# Shaping a minibinder against N-alpha-acetyltransferase 11

Our target is the N-acetyltransferase domain of mouse N-alpha-acetyltransferase 11.

Target sequence: MNIRNARPDDLMNMQHCNLLCLPENYQMKYYFYHGLSWPQLSYIAEDEDGKIVGYVLAKMEEDPDDVPHGHITSLAVKRSHRRLGLAQKLMDQASRAMIENFGAKYVSLHVRKSNRAALHLYSNTLNFQVSEVEPKYYADGEDAYAMKRDLS

Starting binder: RRFAAYLEELFNAIDNGDREGFRAFMRRFLEALMNDDEDDEDEEEDFRAFLAVLRRYERVFGIDFPAFFRR

Here is the predicted structure of the unmutated complex.
């Protein structure tokens, strides 16, 4: 099992991994946008055959009224490879890269209020805290928890 | 198609050895990509062609693409 920085050749396979892991899809343009705009911030987990079994897709937020901070756009681990600490390893690599390359002070993400498994993962394993509830954040009208993790 | 036009501009920058022009146009391309609402943006064939541009860039300029955006 190997964690490494994503390369352009990995971006299409990251979408394929997401399609097998989650019901929600990101358009291919989002993978290329993130991976080429912030190439330091996306990571993959690959098995011994070089197949992607998980990834993190991240960016820096451009808000001149705030300190530098990052955002986790997508974090996915194949069901067959869960409970191996891969989500934590991927998050740690992305977070370290945010600090080292961009001076990030915190990282944020959004999670569906109904996604109890993800909420548990972010709160209890990855040390995120709910910062606010954003009403009707998702296209189907579901609210999101906005969550943050201090990087200082 | 707009995707094909963007790729042609990137190819031209590579063919001219114009590394700074490629970088500048890539930024504009990525911004235009995110602002374009056309439904055919998700065609796998288009993104495979884009990967070919990125591989050509690496061959011509001799650097790994992630290193290109670092200083």
């Amino acid at each position: 099992m190997n964690i490494r920085n994503a390369r352009p050749d990995d971006l299409m396979n990251m979408q394929h991994c997401n399609l097998l892991c989650l019901p929600e899809n990101y358009q291919m343009k989002y993978y290329f946008y993130h991976g080429l705009s912030w190439p330091q911030l996306s990571y993959i987990a690959e098995d011994e055959d070089g197949k992607i079994v998980g990834y993190v897709l991240a960016k820096m937020e451009e808000d001149p009224d705030d300190v530098p901070h990052g955002h986790i756009t997508s974090l996915a681990v194949k069901r067959s490879h869960r409970r191996l600490g891969l989500a934590q390893k991927l998050m740690d690599q992305a977070s370290r890269a945010m600090i080292e390359n961009f001076g990030a002070k915190y990282v944020s993400l959004h999670v569906r209020k109904s996604n109890r498994a993800a909420l548990h993962l972010y709160s209890n394993t990855l040390n995120f805290q709910v910062s606010e509830v954003e009403p009707k954040y998702y296209a189907d009208g579901e609210d999101a928890y906005a969550m943050k993790r201090d990087l200082s | 198609r707009r995707f094909a036009a963007y790729l042609e501009e990137l190819f031209n920058a590579i063919d001219n050895g114009d590394r700074e022009g490629f970088r500048a146009f890539m930024r504009r391309f990525l911004e235009a990509l995110m602002n374009d609402d056309e439904d055919d943006e998700d065609e796998e064939e288009d993104f495979r062609a884009f990967l070919a541009v990125l591989r050509r860039y690496e061959r011509v300029f001799g650097i790994d693409f992630p290193a290109f955006f670092r200083r």

Every structure here is predicted, and every effect on binding is computed from those models rather than measured.

## The loop at target Lys29 and the helix at target Pro39

We begin with D36V, and one would expect this variant to bind far more weakly than the starting design, our incumbent. Binder Asp36 sits in a loop and forms a backbone hydrogen bond with target Lys29. With valine, the binder has no reliable placement. Perhaps the loop needs aspartate's shape, or its negative charge beside the lysine.

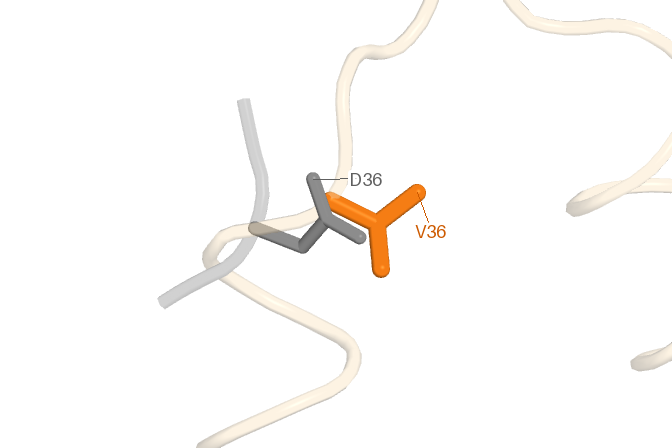
D36V, with no target residue near enough to draw; close-ups show the old side chain in gray, the new in orange and target residues in blue. In every panel, a dashed line is a polar contact in that particular model; a bond that most other predictions lack is treated as absent in the text.

The P66R mutation hurts predicted binding. Binder Pro66, near the start of helix 4, rests against target Pro39, while the arginine variant's position is uncertain. A compact ring may suit this spot better than a long, charged chain.

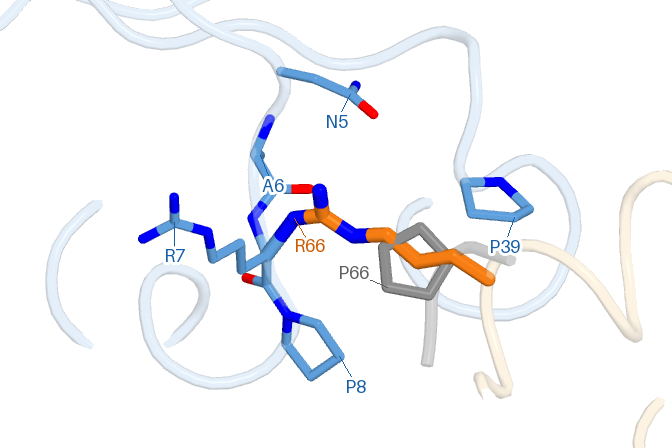
P66R near target Asn5, Arg7, Pro8 and Pro39.

## Around target Met12, Phe32 and Leu36

In the F47P/R48K/L54K variant, modelled binding is far weaker than in the incumbent. Along binder helix 3, Phe47 touches target Met12, Met28, Lys29 and Phe32; binder Arg48 meets target Met12; and binder Leu54 meets target Pro8 and Leu36. No dependable complex emerges. Proline can break a helix and lysine brings charge to a greasy patch, but we cannot separate their effects.

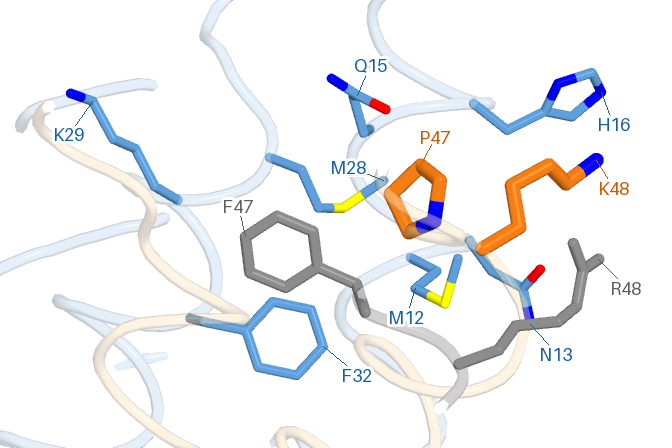
F47P/R48K, overlaid on the earlier design's pose, with target Met12, Met28, Lys29 and Phe32.

Now set F47L against the incumbent: the predicted advantage goes to the incumbent, by a wide margin. Leucine is still hydrophobic, yet the binder no longer docks convincingly. With these neighbours, the smaller side chain may leave a gap where the ring met target Met12, Met28, Lys29 and Phe32.

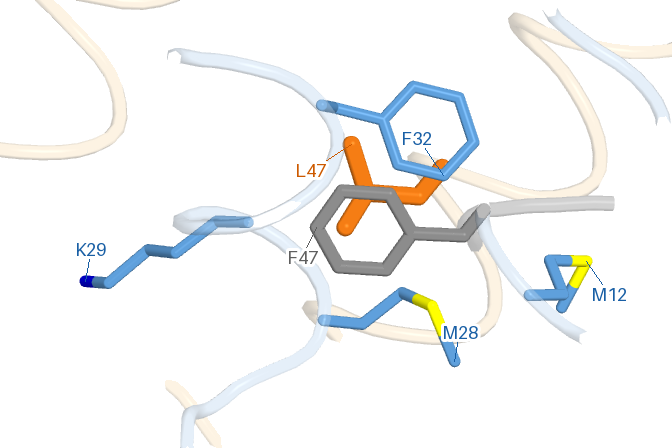
F47L among target Met12, Met28, Lys29 and Phe32.

The next round brings E44W, and the computed outcome is a steep decline in binding. Binder Glu44, on helix 3, lies against target Met12. Tryptophan might seem a good partner for methionine, but it may be too bulky here; we have no trustworthy structure to check.

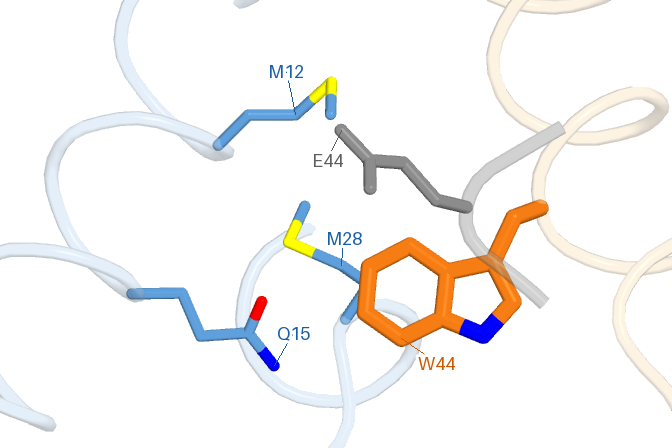
E44W beside target Met12, Gln15 and Met28.

With L30A/L51E/F65S, one would expect much weaker binding than the incumbent's. Binder Leu30, on helix 2, touches target Tyr33 and Leu36. Binder Leu51, on helix 3, covers target Pro8, Met12 and Phe32, and binder Phe65, on helix 4, meets target Pro8 and Leu36. The variant cannot be placed with confidence, plausibly because all three helices lose hydrophobic surface together.

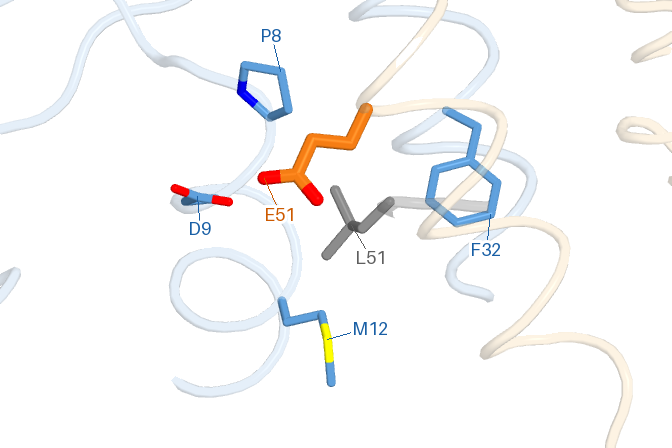
L51E facing target Pro8, Asp9, Met12 and Phe32.

The L51F mutation badly hurts predicted binding. Leucine fits among target Pro8, Met12 and Phe32, whereas phenylalanine leaves the docking unresolved. Both are hydrophobic, so I suspect the rigid ring is the wrong size or shape.

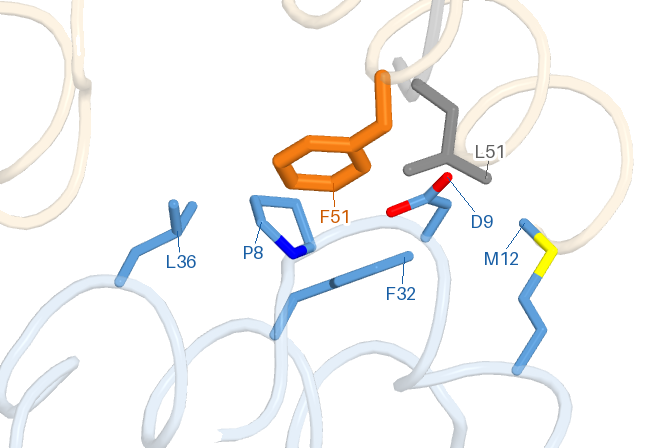
L51F with target Pro8, Met12, Phe32 and Leu36.

In the F47L/F50L/F65Y variant, the modelled grip on the target is stronger, and this becomes our incumbent. Binder Leu47 keeps target Met28 and Phe32, and binder Leu50, a helical turn away, retains the old ring's contacts with target Phe32 and Leu36. Binder Tyr65 keeps target Pro8 and Leu36, reaches Pro39, and hydrogen bonds to the Leu36 backbone. Elsewhere, binder Glu43 gains target Lys29 while binder Glu44 leaves target Met12.

Remember that F47L alone fares very poorly. The three mutations may let the helices settle differently, and none can claim the credit alone.

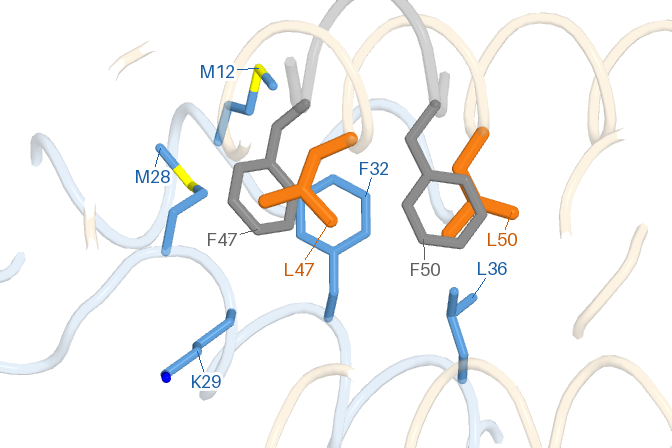
F47L/F50L against target Met12, Met28, Lys29, Phe32 and Leu36.

## Across the face, from target Lys29 to Pro8

Compare L33Q/D64E/F69S with the new incumbent, and the predicted advantage stays with the incumbent. On helix 2, binder Leu33 leans on target Lys29; glutamine makes a backbone hydrogen bond there instead. The binder's loop residue Asp64 has a salt bridge to target Arg7, which glutamate only grazes. On helix 4, binder Phe69 touches target Pro39 and makes a backbone hydrogen bond with Gln40, whereas serine meets target Trp38.

Binder Met34 also loses target Lys29, and binder Tyr65 loses its hydrogen bond, so the cost may be spread over several sites.

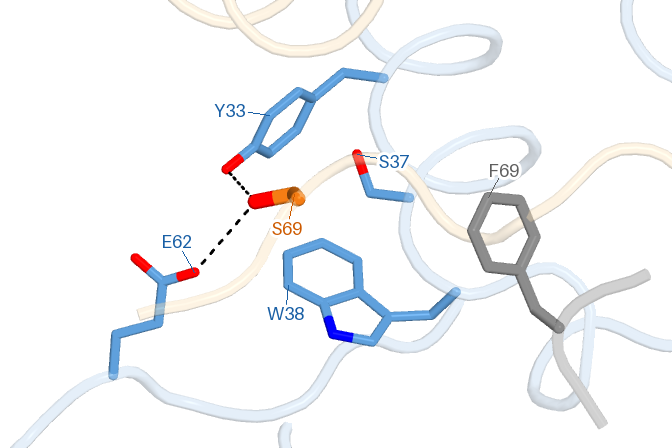
F69S, with the old binder overlaid on the new pose, near target Tyr33, Ser37 and Trp38.

Next the binder receives Y65L, and the outcome is essentially no change in predicted binding, so Tyr65 stays. Leucine keeps only target Pro8, giving up Leu36, Pro39 and the hydrogen bond. That suggests the tyrosine's extra contacts are dispensable.

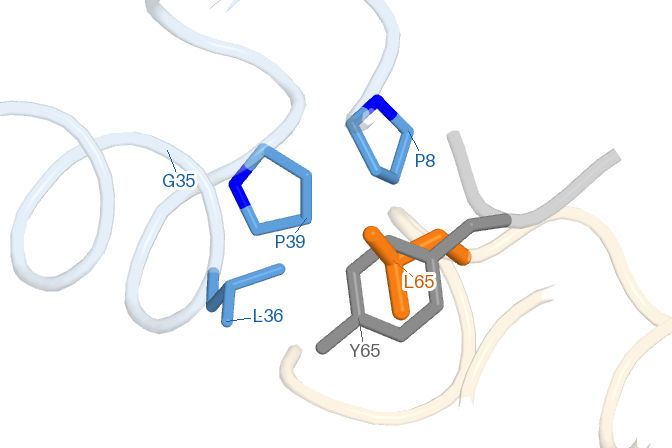
Y65L near target Pro8, Leu36 and Pro39.

One would expect L30Y/M34Q/E58K to bind far more weakly than the incumbent. Binder Leu30 meets target Tyr33 and Leu36, and its helix 2 neighbour Met34 lies across target Lys29, Tyr30 and Tyr33. Binder Glu58, on helix 3, forms a salt bridge with target Arg7. The variant finds no convincing arrangement; added bulk, added polarity and reversed charge could each contribute.

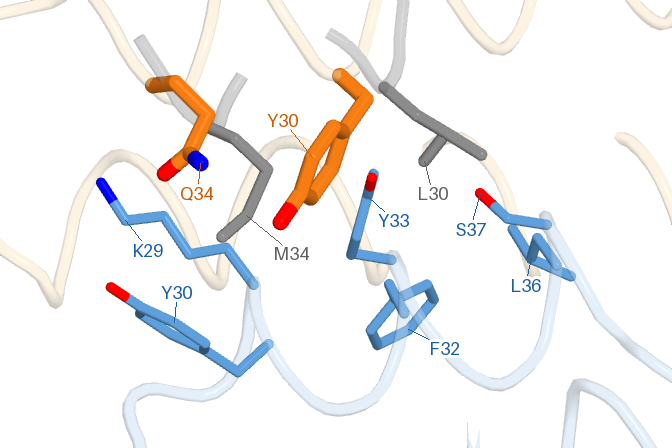
L30Y/M34Q, overlaid on the earlier design's pose, with target Lys29, Tyr30, Tyr33 and Leu36.

The L51A mutation weakens modelled binding. Alanine still touches target Phe32 but no longer reaches Pro8 or Met12. Binder Leu47 and Arg55 gain contact with target Lys29 and Asp9, respectively, while binder Asp64 loses its salt bridge. Taken with L51F, this points to a space that suits a medium-sized side chain.

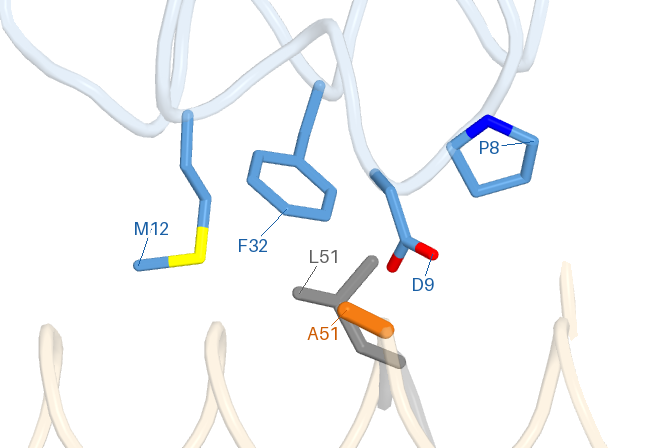
L51A facing target Pro8, Asp9, Met12 and Phe32.

In the L30W/M34E/F69N variant, predicted binding is far weaker than in the incumbent, and the complex is too uncertain to read. Tryptophan may crowd target Tyr33 and Leu36, glutamate puts charge where methionine met the target's tyrosines, and asparagine offers target Pro39 little nonpolar surface. Any of these could matter.

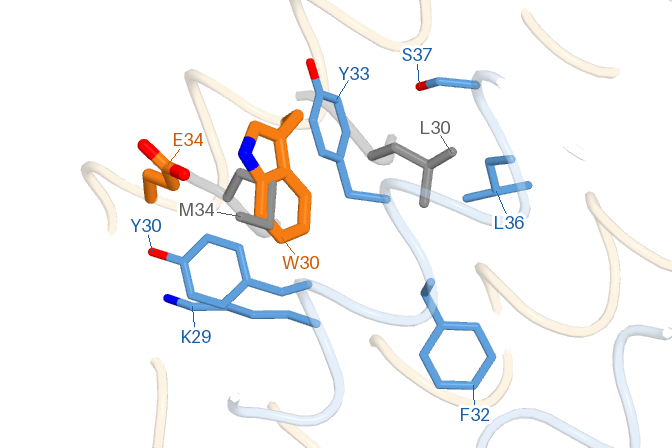
L30W/M34E beside target Lys29, Tyr30, Tyr33 and Leu36.

## Around target Pro39, Pro8 and Met12

Now F69L against the incumbent: a large predicted advantage to the variant, which we carry forward. Binder Leu69 still touches target Pro39, though the backbone hydrogen bond with target Gln40 goes. Binder Pro66 gains target Pro8 and Pro39, and binder Leu33 adds a backbone hydrogen bond with target Lys29. Meanwhile, binder Tyr65 lets go of target Pro8 and Leu36, hydrogen bond included. My reading is that a smaller hydrophobic side chain lets helix 4 reseat against the target's prolines.

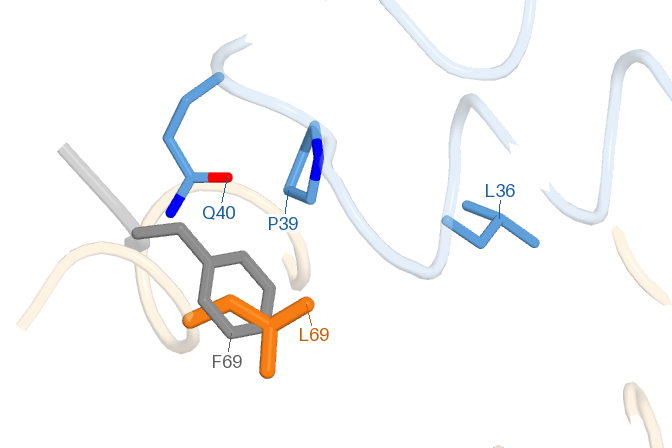
F69L near target Leu36, Pro39 and Gln40.

This round introduces L33S/R48P/L69H, and the computed outcome is a sharp decline in binding. Binder Leu33, Arg48 and Leu69 contact target Lys29, Met12 and Pro39, respectively; their replacements give no credible docking. Proline within helix 3 is a natural suspect, but two leucines also become more polar.

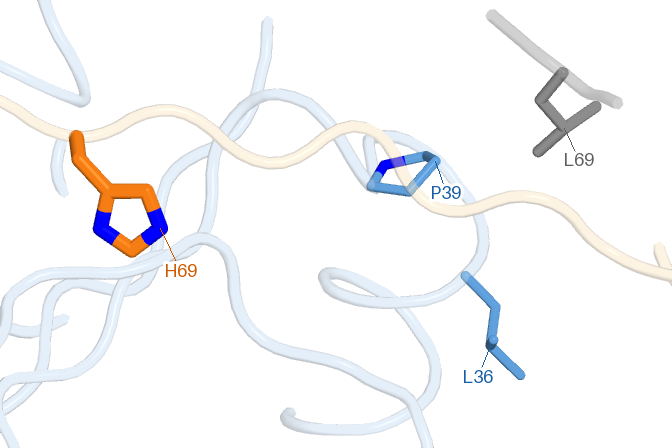
L69H, overlaid on the earlier design's pose, with target Leu36 and Pro39.

P66R comes up again, and one would expect it to bind more weakly than the current incumbent. Arginine hydrogen bonds to target Asn5 and touches Arg7 and Pro39, but loses the proline's contact with target Pro8. Apparently the new bond does not repay the loss of the ring.

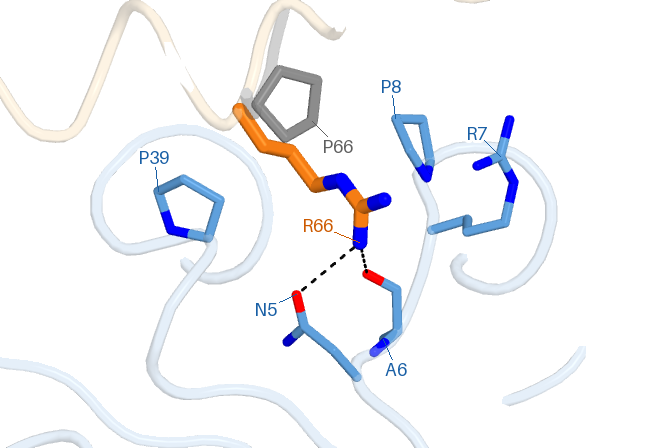
P66R among target Asn5, Arg7, Pro8 and Pro39.

The D39E/L51V/P66R combination hurts predicted binding severely. In the binder's loop, Glu39 settles against target Gln27, which aspartate only brushes. Binder Val51 keeps target Pro8 and Phe32 but trades Met12 for Asp9. Binder Arg66 again bonds to target Asn5 and loses Pro8, with its positive charge close to that of target Arg7. Binder Tyr65 does regain target Pro8 and Leu36. Since the drop exceeds that of P66R alone, the other mutations probably add a cost, perhaps through valine's shorter reach.

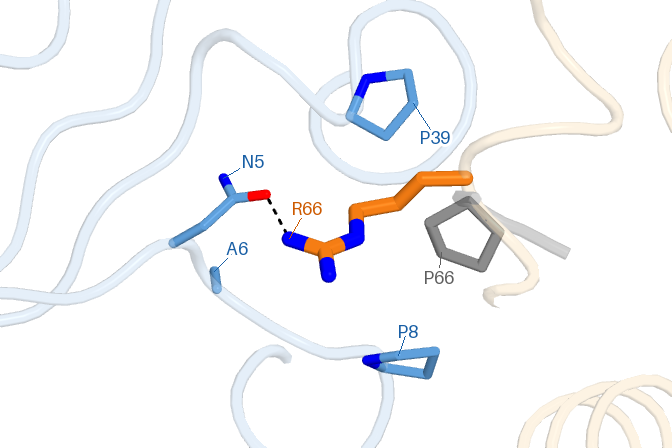
P66R beside target Asn5, Pro8 and Pro39.

In the R48L variant, the modelled hold on the target is weaker than the incumbent's. Both side chains touch target Met12, and the contact that disappears is a distant one, between binder Arg70 and target Gln40. The local contacts don't explain this result.

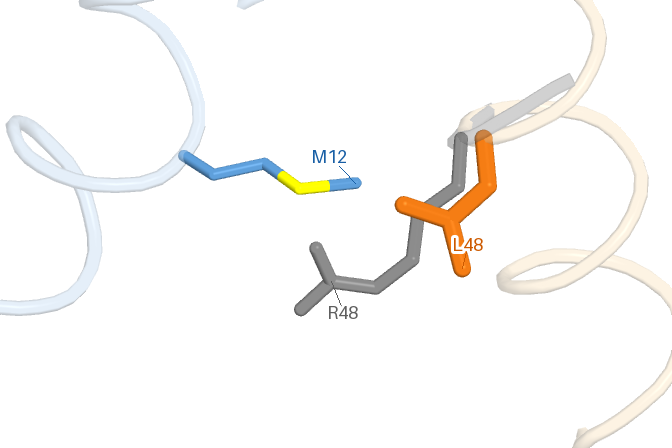
R48L next to target Met12.

Weigh P66V against the incumbent, and the prediction favors the incumbent. Valine keeps target Pro8 and Pro39. Binder Met26 gains target Leu36 as binder Leu50 loses it, and binder Arg70 shifts its packing from target Gln40 to Asn5. Touching the same partners seems insufficient, so proline's backbone constraint may help position helix 4.

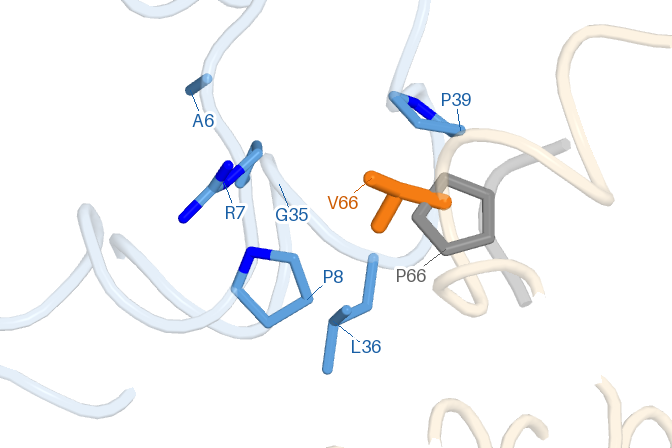
P66V with target Pro8, Leu36 and Pro39.

## The whole interface

The best design carries F47L/F50L/F65Y/F69L. It has a confidently modelled interface and is predicted to bind far better than the start.

Final sequence: RRFAAYLEELFNAIDNGDREGFRAFMRRFLEALMNDDEDDEDEEEDLRALLAVLRRYERVFGIDYPAFLRR

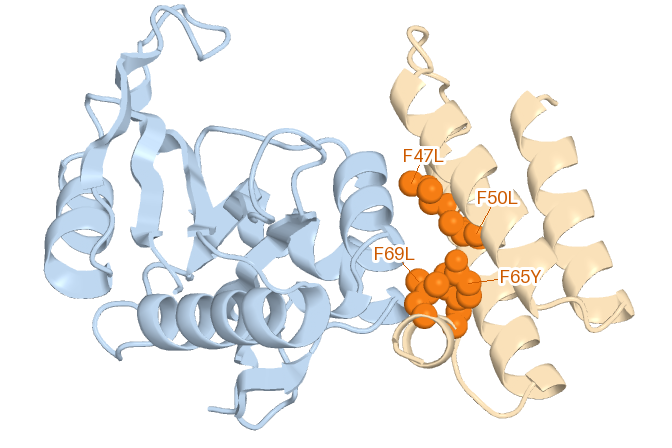
The final complex, with the target pale blue, the binder pale orange and side chains that differ from the start as orange spheres.

So what does this target want? The predictions favor a hydrophobic face built largely from leucines. Binder positions 47, 50, 51 and 54 cover target Pro8, Met12, Met28, Phe32 and Leu36. At 51, leucine beats both phenylalanine and alanine, while leucine at 47 succeeds only alongside the mutations at 50 and 65. On helix 4, the models prefer proline at 66 and leucine at 69 against target Pro39; position 65 accepts tyrosine or leucine where tested.

Around that core, binder Leu30, Leu33 and Met34 cover the target helix from Lys29 to Leu36, though they are only ever mutated in groups. The predictions also favor keeping binder Asp36 by target Lys29, along with binder Glu44 and Arg48, and the best design retains a salt bridge from binder Arg55 to target Asp9.

They discourage larger rings at binder positions 44 and 51 and arginine at 66. On the evidence of combined mutations, they also argue against prolines within helix 3 and polar or charged replacements in the hydrophobic face.